The surface this antibody Fv covers on the LytTr DNA-binding domain-containing protein from Arcicella is a patchwork of loops, helices and strands, where charged side chains lie among prolines, other nonpolar groups and exposed backbone. Every structure and binding outcome described here is computed, and none is measured.

Target sequence: MENKLSPIKFLTVNYRKKIRIPMENIIMLEASGNYTIFHIRNQKKHLYAKCINTFEEPLRSEGFLRVHRGYIINPDYMVDYDEGSSLISMKYDLKVVVSRRKKVNLRTEVF

Starting Fv: VH: EVQLVESGGGLVQPGGSLRLSCAASGFTFDDFNMSWVRQAPGKGLEWVSLILVTDNTYYADSVKGRFIISRDNSKNTLYLQMNSLRAEDTAVYYCARKLVSGALDVWGQGTTVTVSS VL: DIQLTQSPSFLSASVGDRVTITCRASQGINSRLAWYQQKPGKAPKLLIYGASSLASGVPSRFSGSGSGTEFKLTISSLQPEDFATYYCQQAYRPYRLTFGQGTRLEIK

The predicted pose of the binder on its target:
């Protein structure tokens, strides 16, 4: 049962199976062929047969960042961004590459 | 019940130091980003500092280099070390829990800091 | 930093009135805006997040709208307990929050 005083939102990953993940628990998404890997706090990673693009708009509205065609990240879990190497380090030792086009957004709109 | 309770406020002379504490209960403290927000007498809300679940820290320009936010997850406690205090730092200081949406959904009742000769 | 400018700064209205408070951002912030209510001597309380999503336990007479640079908080039928100062807050920059200067709402 949801906390009545907390506006914690959920991402619906599979409507028919009613699979929903709290936004707070999502560290990042990673494209893997025809699948998307969800890295979730305190859980083994989850694999879903949906293109990462499917999740971009709902997550963008919640402040997630598309930093590469293969990555959507939650900035609340960011450890470090090394602009010289184009790498973001995320909590739990996850590494993410930032595409050339997305570097401008990070410089101007995030930091 | 989700609660945040600030303490450590008081009267201090300019140039002095003070450490604020924020005790958290009713939720998994380690899982949330936390913020300090202040309000000078008769004035609006001013964001002060943010600490992430990664322990990365961020500060408003007005306090950068003088204030240090930290957390102790084993004690469910957020801290604000305030150094080189100025009269303009006089305010009620609130701690708040930050959600991914960017909203501050839970606030403490505040602790008052007065910087005066 | 992103500046948020609220208008009006002060508003007097009667019980039952429809009240609208505007928040204008100095740049586009998508829908990354929250609204807070603060009563004298109390901590702020979250009303609206994501520009238009109502926080749990907030009466349905409160609503939020807007995107980009202009946002509105509307109270459809003002109640005596809605006496407060209202603040907007941007979340577009995840590590540098800013608040509007506030709108004080008094009942005639």

Numbering runs sequentially along each chain and follows no antibody scheme. Binder residues carry a VH or VL label, and unlabelled residues belong to the target. Each mutant is compared with the parent sequence, the best design up to that point.

## Mutant 1

Is the mutant with VH L99F, VH V100Q and VL R93Y worth pursuing for binding?

No, it is predicted to bind far worse. In the parent's CDR-H3, VH Leu99 rests against Pro7 and Glu24, while VH Val100 fits against Glu24, Phe64 and Asn74. In CDR-L3, VL Arg93 hydrogen-bonds to the Thr108 backbone. The mutant cannot be placed reliably on the target. Added bulk and polarity may spoil the CDR-H3 fit, though no edit is isolated.

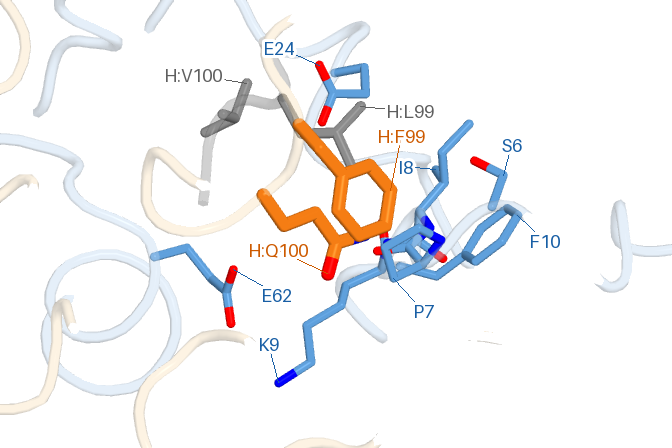
VH V100Q and L99F are overlaid on the parent's pose near Pro7, Ile8 and Glu24, with old side chains gray, new ones orange and target residues blue. The close-ups each come from a single predicted structure, whose polar contacts are dashed; the discussion ignores those that don't recur across predictions.

## Mutant 2

Do VH T54N and VH D105G make a worse binder than the parent sequence?

Yes, far worse in the prediction, with no dependable binding orientation. VH Thr54 in CDR-H2 normally nestles among Tyr77, Met78, Val79 and Lys91 and hydrogen-bonds to the Met78 backbone. VH Asp105 in CDR-H3 bonds to Ser6 and touches Pro7. Asparagine lacks threonine's methyl group and glycine has no side chain, so either loss could matter.

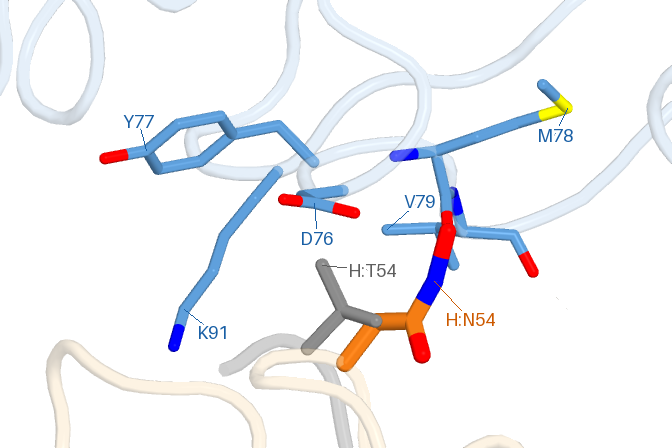
VH T54N is shown beside Tyr77, Met78, Val79 and Lys91.

## Mutant 3

Which tag fits VH N33T, VH D55G and VL A55V together: better, worse or tie?

Better, as modelled, and all three edits enter the parent sequence. VH Thr33 in CDR-H1 keeps the hydrogen bond that asparagine makes to Asp76. In CDR-L2, VL Val55 presses against Pro7, which alanine only grazes, plausibly improving nonpolar packing. VH position 55 in CDR-H2 has no lasting contact before or after.

Elsewhere, VH Phe32 meets Ile8, VH Leu52 meets Asp76, and VH Ser101 bonds to the Glu62 backbone, while hydrogen bonds from VH Asp31 and VL Arg32 disappear. The gain belongs to the edits as a set.

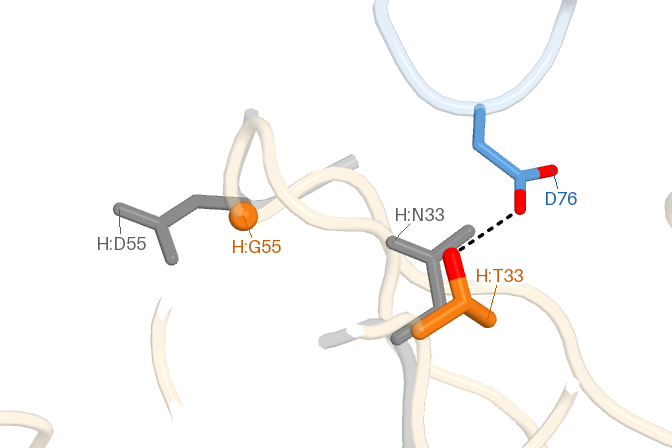
VH N33T and D55G are shown with Asp76.

## Mutant 4

Is combining VH T54R, VL V55Y and VL Y92N worthwhile for binding?

No, predicted binding is far worse, and no credible complex emerges. The edits put long side chains where VH Thr54 fits beside Met78 and VL Val55 meets Pro7, so crowding is a possible cause. They also remove VL Tyr92, the CDR-L3 ring that lies against Glu109 and hydrogen-bonds to it.

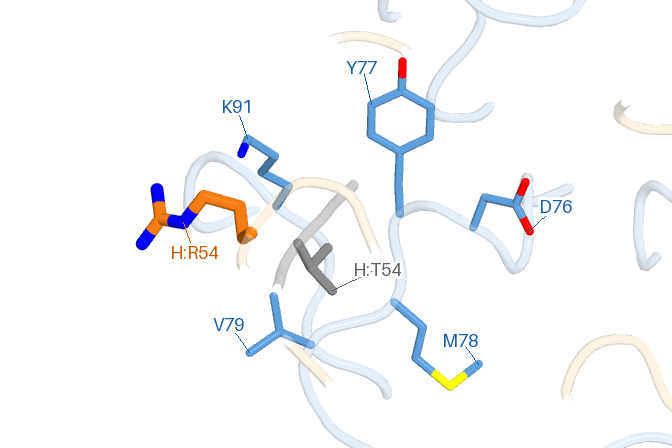
VH T54R is overlaid on the parent's pose near Tyr77, Met78 and Lys91.

## Mutant 5

Is the VH L99I, VL Y95H mutant worse at binding than the parent sequence?

Yes, it is computed to be far worse. VH Ile99 keeps leucine's contact with Pro7 but loses Glu24. In CDR-L3, VL His95 preserves tyrosine's packing and hydrogen bond at Pro75 but no longer reaches Val110 or Phe111. The smaller, more polar ring probably covers this hydrophobic patch poorly. CDR-H2 also loses hydrogen bonds to Lys91 and Met78.

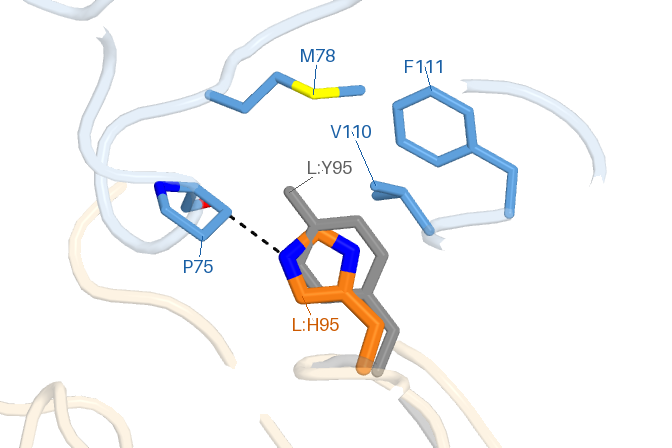
VL Y95H is shown with Pro75, Met78, Val110 and Phe111.

## Mutant 6

Better, worse or tie: where does VH G102N with VL N30S fall?

It is a predicted tie, so the parent sequence stays. VH position 102 in CDR-H3 makes no persistent contact as glycine or asparagine. VL Asn30 in CDR-L1 only brushes Arg60, so serine presumably gives up little by losing that touch.

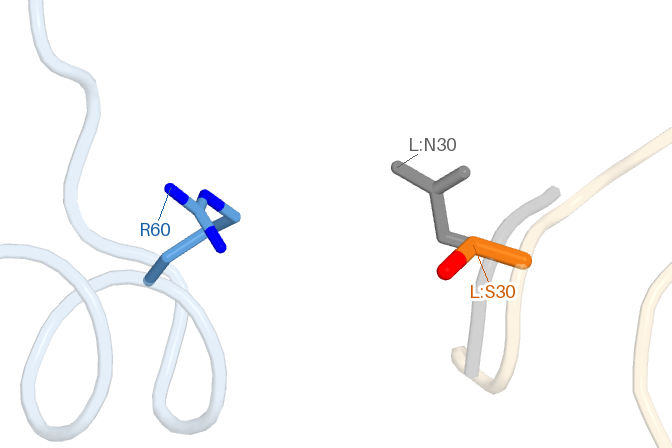
VL N30S is shown near Arg60.

## Mutant 7

Does VH N56F with VL Y92E merit pursuing for binding?

No, it is expected to bind worse. VH Asn56 in CDR-H2 hydrogen-bonds to the backbone of Met78 and Val79, whereas phenylalanine can only lean on Val79. VL Glu92 replaces tyrosine's bond to Glu109 with a nearby negative charge, which likely repels it. The neighbouring VL Pro94 and VL Tyr95 also lose Val110 and Phe111, respectively.

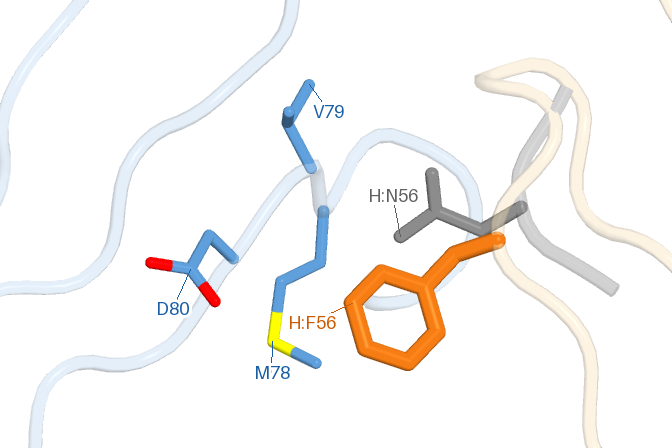
VH N56F is shown beside Met78, Val79 and Asp80.

## Mutant 8

Do VH N56S and VL S53D leave binding worse than in the parent sequence?

No, modelled binding is about equivalent, and neither edit is kept. VH Ser56 still bonds to the Val79 backbone but loses asparagine's packing and its bond to Met78. In CDR-L2, VL Asp53 forms a salt bridge with Lys9, which serine scarcely reaches. The gain and losses may cancel, or each may be small.

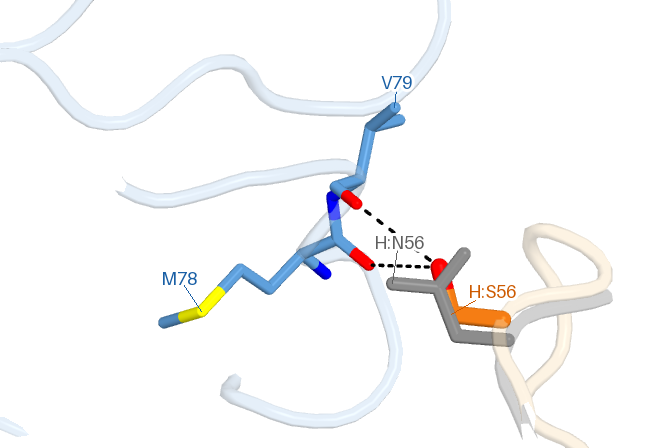
VH N56S is shown with Met78 and Val79.

## Mutant 9

Should VH L52I, N56Y and V100A together be tagged better, worse or tie?

Worse, by a large predicted margin, and the mutant finds no convincing position on the target. In the parent, VH Leu52 in CDR-H2 lies against Asp76. Tyrosine is unlikely to reproduce the bonds from VH Asn56 to the target backbone, and alanine may leave a gap where VH Val100 meets Glu24 and Phe64. The effects cannot be separated here.

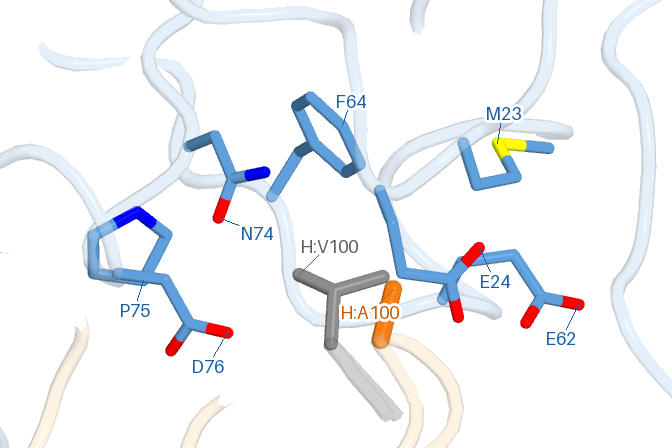
VH V100A is shown among Glu24, Phe64 and Asn74.

## Mutant 10

Is VH L52I with VL Y49E worth taking further?

Not for binding, which is predicted to be about unchanged, so the parent sequence stands. VH Ile52 contacts Asp76 as leucine does, suggesting that mutant 9 suffers mainly from its other edits. In the framework, VL Glu49 trades tyrosine's packing against Pro7 and Lys9 for a salt bridge to Lys9, a benefit perhaps offset by the like charge of nearby Glu62.

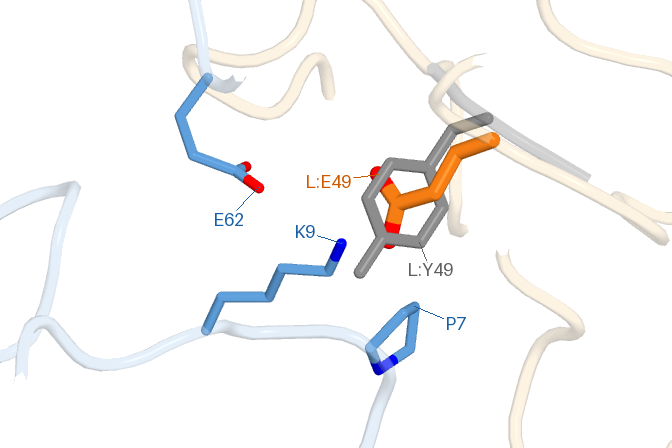
VL Y49E is shown with Pro7, Lys9 and Glu62.

## Mutant 11

Is the VH A103I, VL Y92V mutant a worse binder than the parent sequence?

No, it is predicted to be better, and both edits are carried forward. In CDR-H3, VH Ile103 reaches Pro7, where alanine has no stable contact. VH Leu99 also gains Ile8, although VL Val55 leaves Pro7. VL Val92 gives up tyrosine's hydrogen bond and only skims Glu109, so that bond appears dispensable. Nonpolar packing on the proline ring is a plausible source of the gain, but neither edit is tested alone.

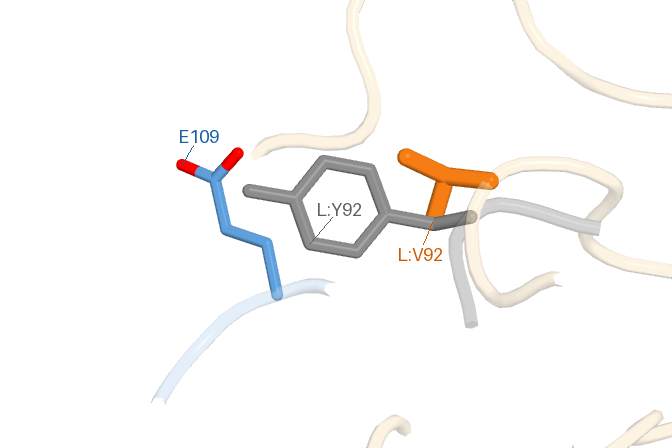
VL Y92V is shown next to Glu109.

## Mutant 12

How would you tag VH T54N with VH L99F: better, worse or tie?

Worse, and greatly so in the prediction, which yields no trustworthy complex. The edits alter both the VH Thr54 site around Met78 and the VH Leu99 site on Pro7, Ile8 and Glu24. Each also appears in an earlier large setback, suggesting that side-chain shape matters at one or both sites.

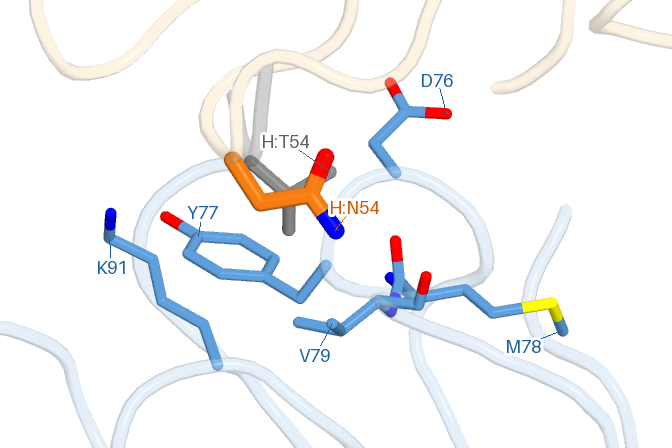
VH T54N is overlaid on the parent's pose beside Tyr77, Met78 and Val79.

## Mutant 13

Are VH L52F, V53T and R97F a combination worth pursuing for binding?

No, computed binding is far worse, and the mutant's placement is uncertain. In CDR-H2, phenylalanine may crowd Asp76 where VH Leu52 fits, and threonine adds polarity where VH Val53 lies against Tyr77 and Lys91. In CDR-H3, a phenyl ring cannot supply the hydrogen bond from VH Arg97 to Ser6.

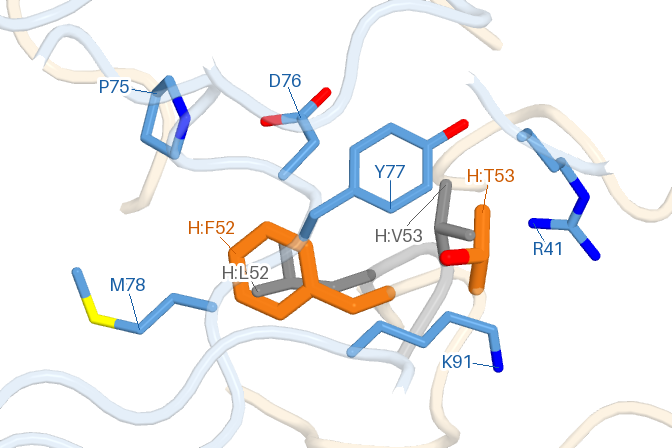
VH V53T and L52F are overlaid on the parent's pose near Asp76, Tyr77 and Lys91.

## Mutant 14

Does the mutant with VH L52V, T54K and V100I bind worse than the parent sequence?

Yes, it is modelled as far worse, with no reliable arrangement on the target. Valine shortens the side chain facing Asp76, lysine may bring positive charge close to Lys91, and isoleucine enlarges the group against Glu24, Phe64 and Asn74. Any of these could upset a close fit.

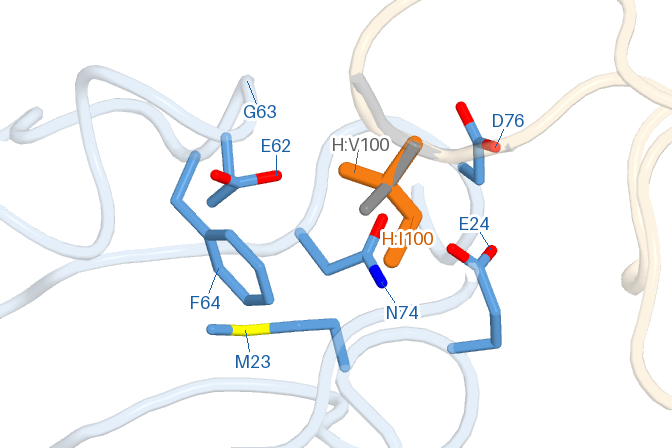
VH V100I is overlaid on the parent's pose among Glu24, Phe64 and Asn74.

## Mutant 15

Is the set of VH L52F, VH R97F and VL R93N better, worse or a tie?

It is predicted to be far worse and has no well-defined bound structure. The VH edits facing Asp76 and Ser6 are shared with mutant 13, which casts suspicion on that pair. Asparagine may also be too short to keep the bonds from VL Arg93 to the backbone of Thr108 and Glu109.

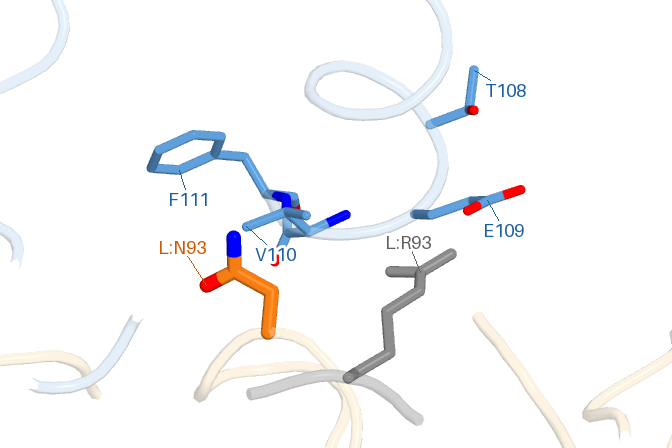
VL R93N is overlaid on the parent's pose near Thr108, Glu109 and Val110.

## The resulting design

The best design is mutant 11, which is predicted to bind far better than the start, with a confidently modelled interface. It carries VH N33T, D55G and A103I, along with VL A55V and Y92V.

Final Fv: VH: EVQLVESGGGLVQPGGSLRLSCAASGFTFDDFTMSWVRQAPGKGLEWVSLILVTGNTYYADSVKGRFIISRDNSKNTLYLQMNSLRAEDTAVYYCARKLVSGILDVWGQGTTVTVSS VL: DIQLTQSPSFLSASVGDRVTITCRASQGINSRLAWYQQKPGKAPKLLIYGASSLVSGVPSRFSGSGSGTEFKLTISSLQPEDFATYYCQQAVRPYRLTFGQGTRLEIK

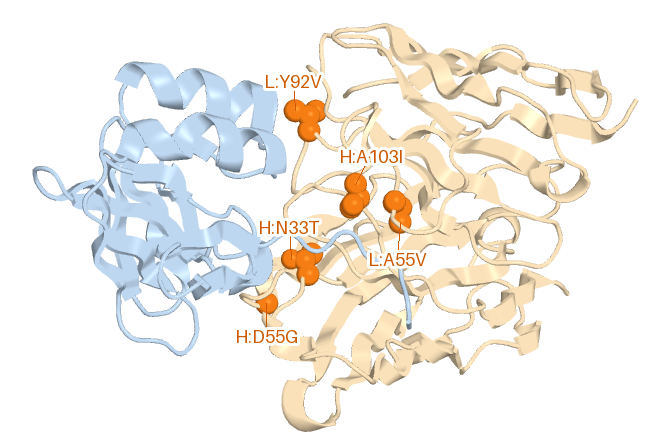
The final complex shows the target in pale blue, the binder in pale orange and the side chains that differ from the start as orange spheres.

The predictions favor aliphatic side chains along the target's N-terminal loop: VH Leu99 and VH Ile103 on Pro7, and VL Val55, which ends up on Leu5. Beside them, VH Arg97 and VH Asp105 hydrogen-bond to Ser6, and compact VH Val100 fits against Glu24, Phe64 and Asn74.

Around Asp76, they favor a hydrogen bond from VH Thr33, a salt bridge from VH Lys98, and leucine or isoleucine at VH position 52. The backbone of Met78 and Val79 suits small polar partners, namely VH Thr54 and asparagine or perhaps serine at VH position 56. Near the target's C-terminus, VL Tyr95 provides broad aromatic cover and VL Arg93 reaches the backbone.

Because the edits come in groups, the cautions are inferences. The predictions argue against replacing VH Thr54, Leu99 or Val100, putting aromatic rings at VH positions 52, 56 or 97, shrinking VL Tyr95, or placing an acid at VL position 92 beside Glu109.